A tyrosine flanked by an asparagine and a glutamine is the most distinctive residue of this site on a bacterial HMA domain-containing protein. An 82-residue minibinder meets the site with two helices. All structures and changes in binding described here are computed, and none has been measured.

Target: MFNFSKSKKQNEDLKTVTLKLSGLHCTSCATNIDLTLEDTPGISSSDTNYQKSEAKITFDPVKTDLDSIRKIITDLGYQSE

Starting binder: SPSPPEKMANDYAIEFPMLLKEKKKLPKKRYIKILKKMLRDIEEFEEDLKEKYPGDKKTREIIAKLEELAEKVRKEIEEVEQ

Predicted complex (target, then binder):
């Protein structure tokens, strides 16, 4: 198929990572991480799980990167691996 | 120290009443989002415990507490979404 010139689908360029977090103590904390990240340009979604101490983040690597995401998490007062 | 499953169950049991006290201070959509994440996490935790420690008496007691808490959270979600 003629997919070369139509392969600029934004969704196909997204990356998904799972970060192990430390310093989470509540579901409200996890929700705040998600809301903060999802307000950041280039981040499509964030699902932080307090029980697992993990955040599953989907982002556009053209618009942001993992180092920027980790900095947001650190600025909120948490650590990431 | 307390077992990680027991500590986690206690954390939810403490957070839910505190969240109820803050209900009027939070935007409604944020309050519901916290409750729904809490319910999902409690239910996933319960299933993980059942899978990992089938038949363990201490685990059954923790699961019973989680089920009671999940029902309270579910009722609160239903109430605020009406």
């Amino acid at each position: 198929m003629f997919n070369f010139s139509k392969s600029k689908k934004q969704n196909e360029d997204l990356k998904t990572v799972t970060l192990k977090l430390s310093g989470l103590h509540c579901t409200s904390c996890a929700t705040n991480i998600d809301l903060t990240l999802e307000d950041t340009p280039g981040i499509s979604s964030s699902d932080t799980n307090y029980q697992k101490s993990e955040a599953k983040i989907t982002f556009d690597p053209v618009k942001t990167d993992l180092d920027s995401i980790r900095k947001i998490i650190t600025d909120l007062g948490y650590q990431s691996e | 120290s307390p077992s990680p499953p027991e500590k986690m169950a206690n954390d939810y049991a403490i957070e839910f009443p505190m969240l109820l006290k803050e209900k009027k201070k939070l935007p409604k959509k944020r309050y519901i989002k916290i409750l729904k994440k809490m319910l999902r996490d409690i239910e996933e935790f319960e299933e993980d415990l059942k899978e990992k420690y089938p038949g363990d008496k201490k685990t059954r007691e923790i699961i019973a507490k989680l089920e009671e808490l999940a029902e309270k959270v579910r009722k609160e979600i239903e109430e605020v979404e009406q």

## Variant 1

Binder Asp41, on helix 2, only grazes target Asn49 and Tyr50. Is p.Asp41Glu expected to be beneficial, detrimental or neutral?

Prediction: Strongly beneficial, and the change is kept. Glu41 packs against both residues and hydrogen-bonds to the backbone of target Tyr50 and Gln51. One extra methylene probably brings the carboxylate within reach of that backbone.

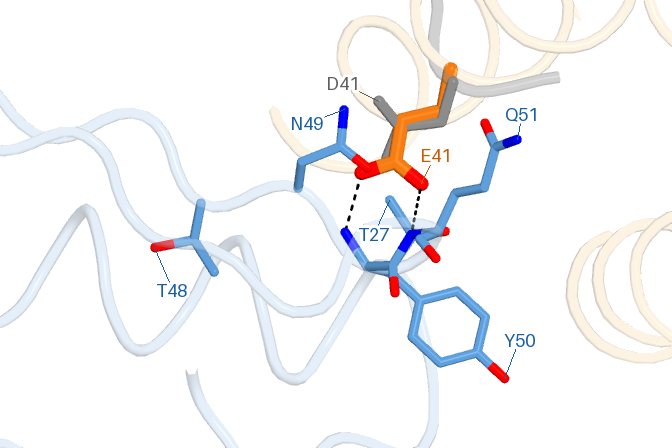
p.Asp41Glu beside target Asn49, Tyr50 and Gln51, with the old side chain gray, the new one orange and target residues blue. Here and below, any dashes link polar atoms that lie close in one sampled model; the discussion ignores those that don't recur across predictions.

## Variant 2

Binder Met8, on helix 1, rests against target Tyr50 and Gln51. Does p.Met8Phe send modelled binding up, down or leave it flat?

Prediction: Roughly flat, so Met8 stays. The ring touches the same two residues, suggesting that either hydrophobic side chain can cover them.

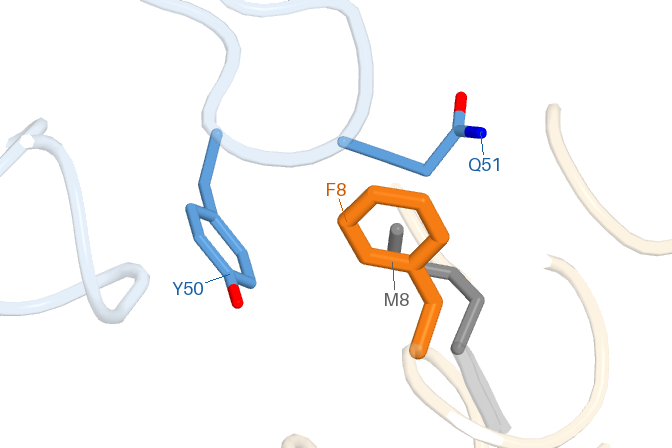
p.Met8Phe beside target Tyr50 and Gln51.

## Variant 3

Binder Asp11 hydrogen-bonds to target Tyr50, Ile34 packs against target Ser28 and Thr31, and Glu41 holds the target backbone. Is predicted binding better after p.Asp11Leu, p.Ile34Asn and p.Glu41Thr?

Prediction: No, it is far worse, and the changes are dropped. No reliable binding pose emerges. Threonine is probably too short to replace Glu41, though any of the three changes could contribute.

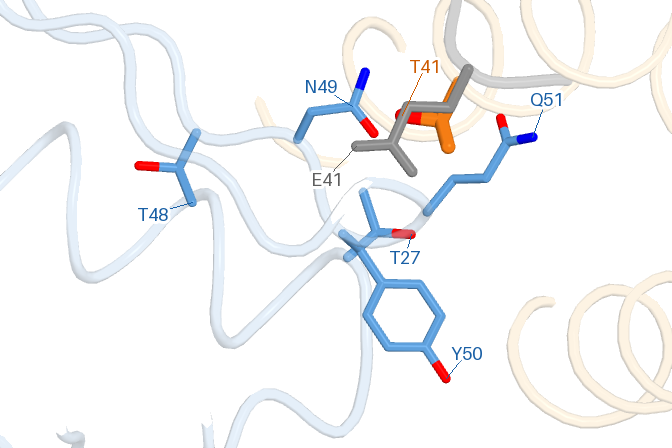
p.Glu41Thr near target Asn49, Tyr50 and Gln51, with the variant overlaid on the earlier pose.

## Variant 4

Binder Lys37 forms salt bridges with target Asp34 and Asp47, while Glu41 and Glu44 both contact target Asn49. Together, are p.Lys37Tyr, p.Glu41Asp and p.Glu44Gln an upgrade or a downgrade?

Prediction: A large downgrade, not retained. Tyr37 hydrogen-bonds to target Asp34 but cannot form salt bridges. Asp41 loses the backbone bonds, and Gln44 finds no steady partner. These polar losses plausibly add up.

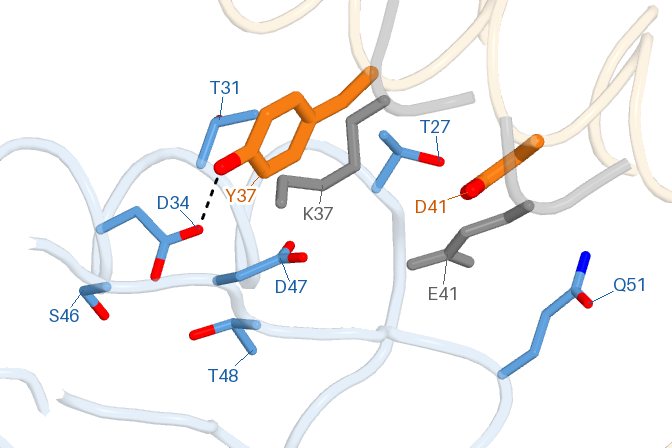
p.Lys37Tyr and p.Glu41Asp near target Asp34, Asp47 and Gln51.

## Variant 5

Binder Phe45, on helix 2, lies against target Gln51. With p.Phe45Tyr, would the modelled complex be more or less stable?

Prediction: About equally stable, so Phe45 remains. Tyrosine makes the same contact, and its hydroxyl apparently adds little.

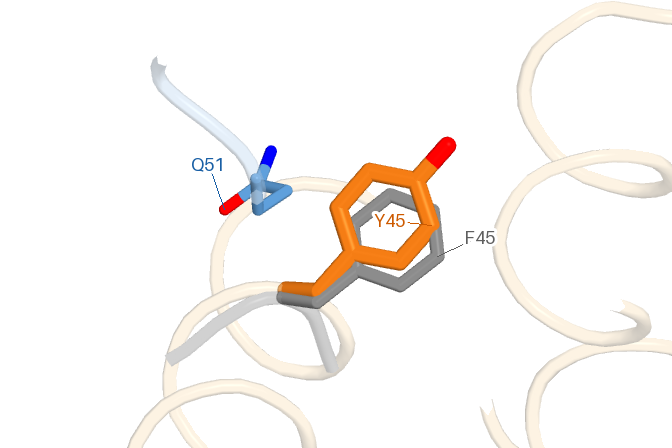
p.Phe45Tyr beside target Gln51.

## Variant 6

Binder Tyr12 packs against target Tyr50, Glu15 hydrogen-bonds to target Thr27 and Ser28, and Lys33 lies along target Thr31 and Leu35. Which label fits p.Tyr12Gln, p.Glu15Leu and p.Lys33Tyr: beneficial, detrimental or neutral?

Prediction: Strongly detrimental, and the variant is discarded. Its pose is uncertain. Glu15 binds both backbone and hydroxyl groups near the start of a target helix, a natural place for a carboxylate. Leucine cannot do this, which may explain part of the loss.

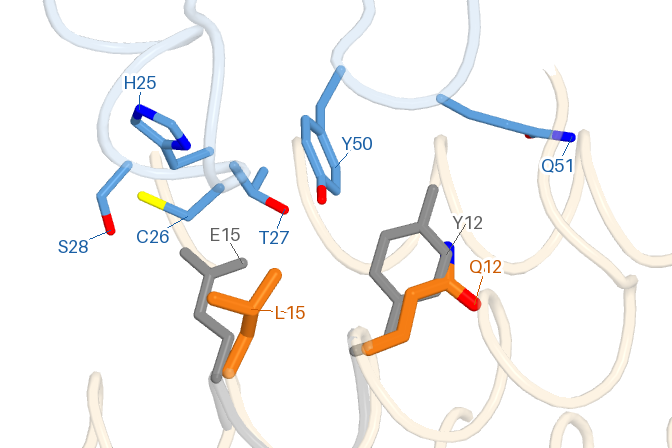
p.Glu15Leu and p.Tyr12Gln near target Thr27, Ser28 and Tyr50, with the variant overlaid on the earlier pose.

## Variant 7

Binder Glu41 bonds to the backbone of target Tyr50 and Gln51. After p.Glu41Ala, is computed binding up, down or flat?

Prediction: Sharply down, so Glu41 stays. Alanine makes no steady contact and the pose shifts. Binder Asp11 and Glu15 lose hydrogen bonds to target Tyr50 and Ser28, respectively, though a few contacts form elsewhere. This single change suggests that Glu41 helps position the whole binder.

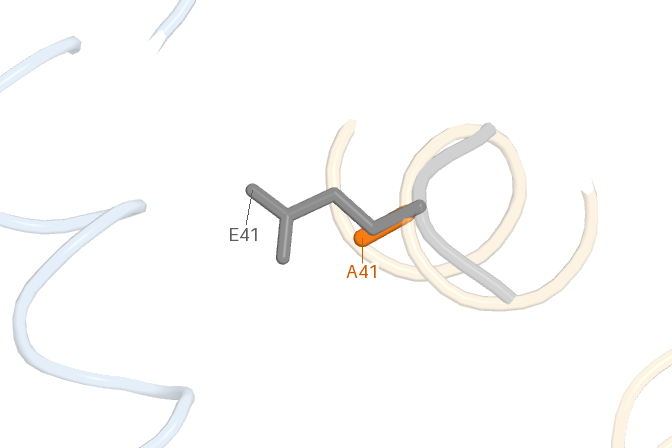
p.Glu41Ala, with the old binder overlaid on the new pose and no target residue near enough to draw.

## Variant 8

Binder Met8 covers target Tyr50 and Gln51, Lys37 bridges target Asp34 and Asp47, and Met38 touches target Thr27. Do p.Met8Gln, p.Lys37Ala and p.Met38Glu improve binding, or not?

Prediction: They do not; it is much worse, and none is kept. No dependable pose is found. Removing a positive charge and adding a negative one probably suits this acidic surface poorly.

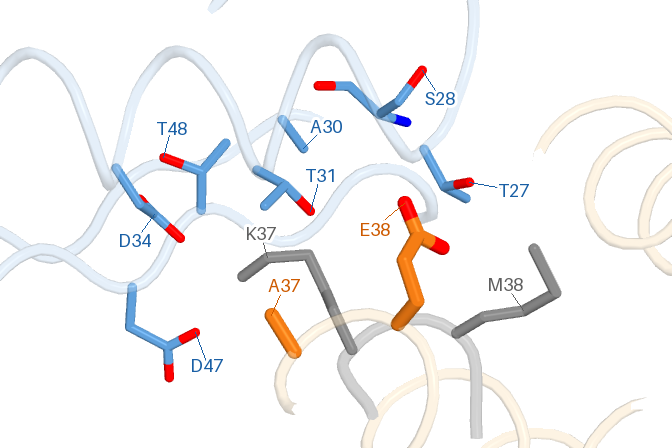
p.Lys37Ala and p.Met38Glu near target Thr27, Asp34 and Asp47.

## Variant 9

Binder Tyr12 and Phe45 pack against target Tyr50 and Gln51, respectively, and Glu15 holds target Thr27 and Ser28. Do p.Tyr12Ser, p.Glu15His and p.Phe45Asp make an upgrade or a downgrade?

Prediction: A steep downgrade, set aside. The binder cannot be placed with confidence. Two rings and a hydrogen-bonding carboxylate go at once, so the blame cannot be divided.

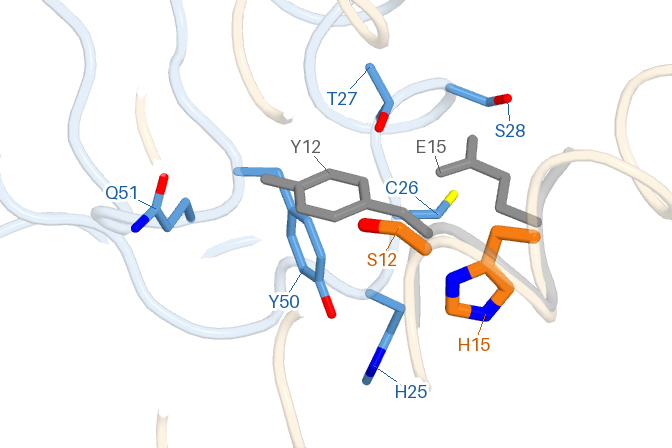
p.Glu15His and p.Tyr12Ser near target Thr27, Ser28 and Tyr50, with the variant overlaid on the earlier pose.

## Variant 10

Binder Phe45 leans on target Gln51. Would p.Phe45Asn make the complex more or less stable?

Prediction: Far less stable, so Phe45 stays. Asn45 hardly reaches target Gln51, binder Glu41 loses its bond to that residue's backbone, and Glu44 releases target Asn49. Nonpolar bulk here seems to support the neighbouring polar contacts.

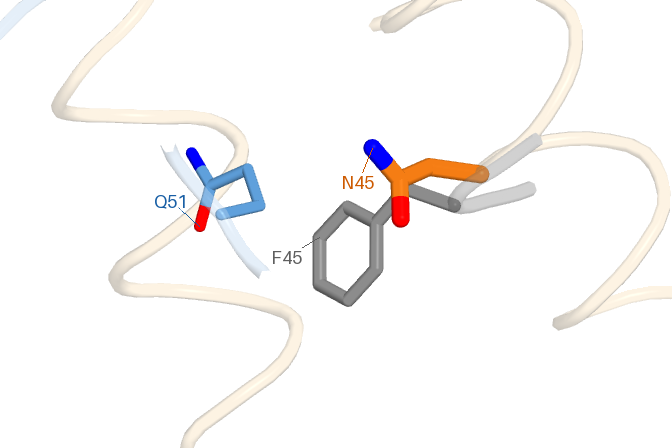
p.Phe45Asn beside target Gln51.

## Variant 11

Binder Ile34, on helix 2, sits against target Ser28 and Thr31. Is p.Ile34Thr beneficial, detrimental or neutral?

Prediction: Beneficial, and with Glu41 it forms the best design so far. Thr34 packs against target Thr27 and Ser28 and hydrogen-bonds to Thr31. Threonine keeps a branched shape while adding a hydroxyl, which likely suits this hydroxyl-rich patch.

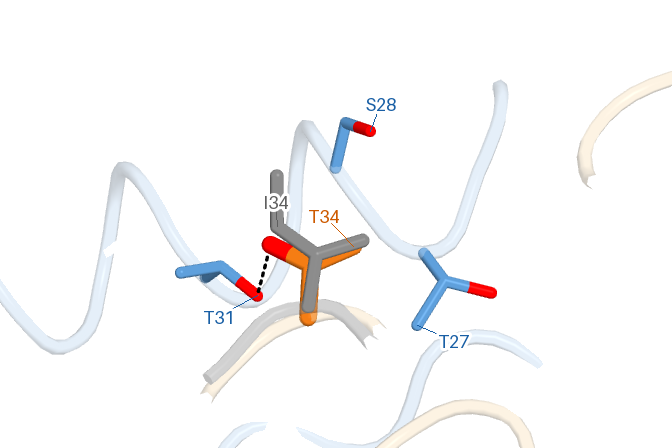
p.Ile34Thr beside target Thr27, Ser28 and Thr31.

## Variant 12

Binder Asp11 bonds to target Tyr50, Lys33 touches target Thr31 and Leu35, and Glu41 grips the target backbone. With p.Asp11Ala, p.Lys33Leu and p.Glu41Tyr, does binding go up, down or stay flat?

Prediction: Well down, and the changes are dropped. Ala11 only brushes target Gln51, and Leu33 retains just Leu35. Tyr41 bonds to target Asp47 and Thr48 instead of Tyr50 and Gln51. Its new bonds apparently cannot make up for what is lost.

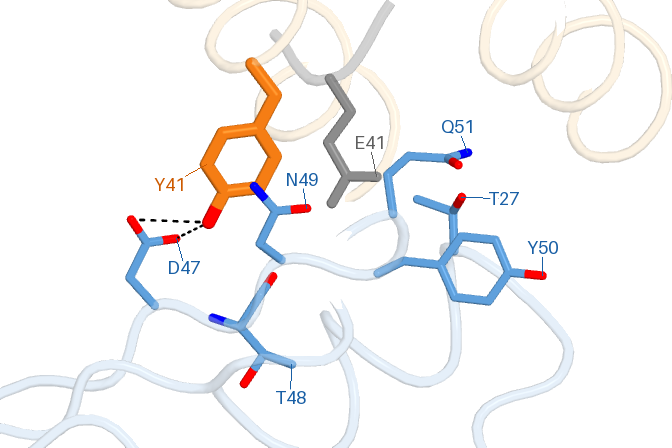
p.Glu41Tyr near target Asp47, Thr48, Tyr50 and Gln51.

## Variant 13

Binder Met8 and Phe45 touch target Gln51, and Asp11 bonds to target Tyr50. Is binding better after p.Met8Arg, p.Asp11Phe and p.Phe45Ile?

Prediction: No, it is considerably worse, and none carries forward. Arg8 scarcely meets target Gln51, though Ile45 still packs there. Phe11 contacts target Cys26 and Tyr50, while binder Tyr12 loses target Tyr50 and Glu15 loses its bonds to target Ser28. The new ring may crowd these neighbours.

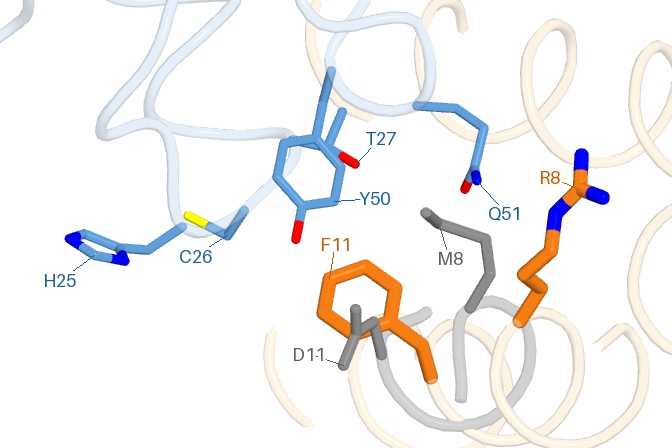
p.Asp11Phe and p.Met8Arg near target Cys26, Tyr50 and Gln51.

## Variant 14

Binder Met8 touches target Gln51, Asp11 bonds to target Tyr50, and Lys33 packs along target Thr31 and Leu35. Are p.Met8Phe, p.Asp11Ala and p.Lys33Arg an upgrade or a downgrade?

Prediction: An upgrade, and all three are kept. Phe8 and Ala11 both pack against target Tyr50. Arg33 adds salt bridges to target Asp34 and Glu38 and a hydrogen bond to the Ser46 backbone. Its broad guanidinium group plausibly helps, and Phe8 alone was neutral earlier, but Arg33's share is not isolated.

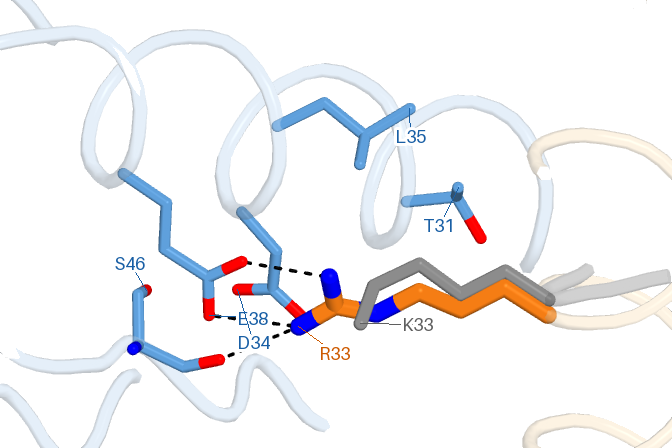
p.Lys33Arg near target Asp34, Glu38 and Ser46.

## Variant 15

Binder Arg33 and Lys37 pair with target Asp34, Glu38 and Asp47, and Glu41 holds the target backbone. Would p.Arg33Lys, p.Lys37Gln and p.Glu41Asp leave the complex more or less stable?

Prediction: Much less stable, so the best design so far stands. Lys33 keeps the salt bridge to target Glu38 only, Gln37 offers hydrogen bonds without charge, and Asp41 reaches just target Asn49. These conservative-looking changes probably give up too much reach and charge.

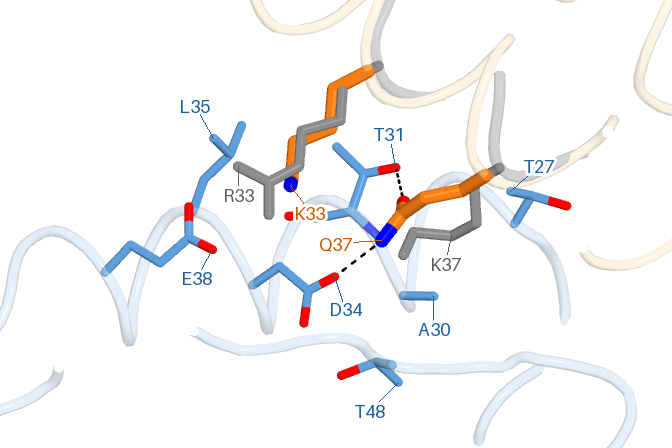
p.Lys37Gln and p.Arg33Lys near target Thr31, Asp34 and Glu38.

## Variant 16

Binder Lys29 has no steady partner, Arg30 contacts target Asn32 and Leu35, and Phe45 touches target Gln51. Are p.Lys29Arg, p.Arg30Phe and p.Phe45Leu beneficial, detrimental or neutral?

Prediction: Beneficial, and all three are retained. Arg29 packs against target Leu35 and forms a salt bridge with Asp39. Phe30 spreads across target Ser28, Thr31, Asn32 and Leu35, while Leu45 preserves the Gln51 contact. Wider coverage of the target helix may explain the gain, though no single change can be credited.

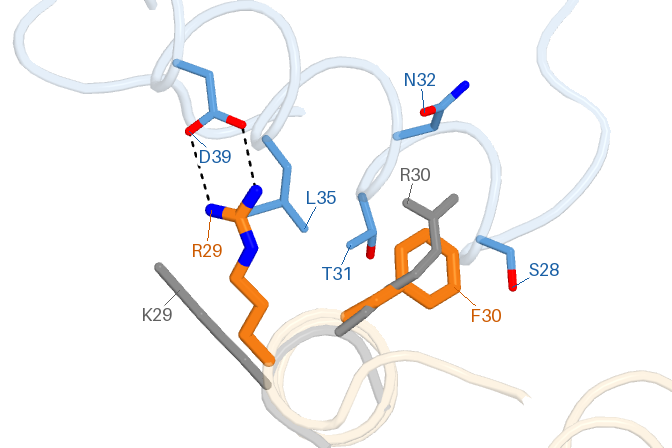
p.Arg30Phe and p.Lys29Arg near target Thr31, Asn32, Leu35 and Asp39.

## What the target favors

Variant 16 is the best overall, with a confidently modelled interface and far better predicted binding than the start.

Final binder: SPSPPEKFANAYAIEFPMLLKEKKKLPKRFYIRTLKKMLREIEELEEDLKEKYPGDKKTREIIAKLEELAEKVRKEIEEVEQ

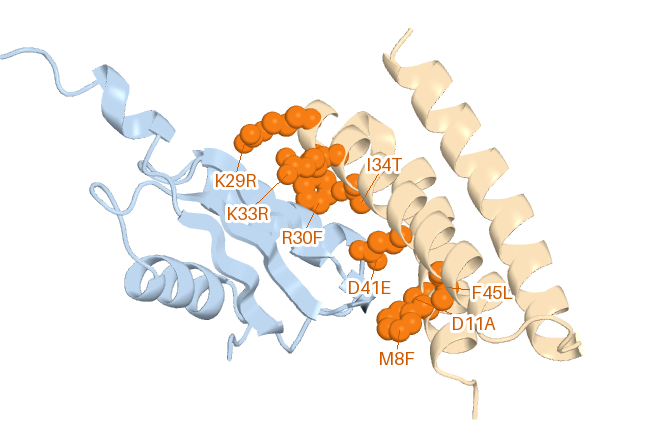
The final complex, with the target pale blue, the binder pale orange and side chains that differ from the start as orange spheres.

The predictions favor glutamate at binder position 41, reaching the backbone of target Tyr50 and Gln51, and threonine at 34, bonding to target Thr31. Position 45 appears to need a sizeable hydrophobic side chain against target Gln51.

Other preferences are less certain because they rest on combined changes. The favored design has Glu15 at target Thr27 and Ser28, positive side chains at 29, 33 and 37 facing the target's acidic residues, and Phe30 across the target helix. Binder Phe8, Ala11 and Tyr12 pack around target Tyr50.

The predictions argue against shortening or replacing Glu41 and against a small polar residue at 45. More tentatively, they disfavor removing the charge at 37, replacing Glu15 or placing a bulky side chain at 11.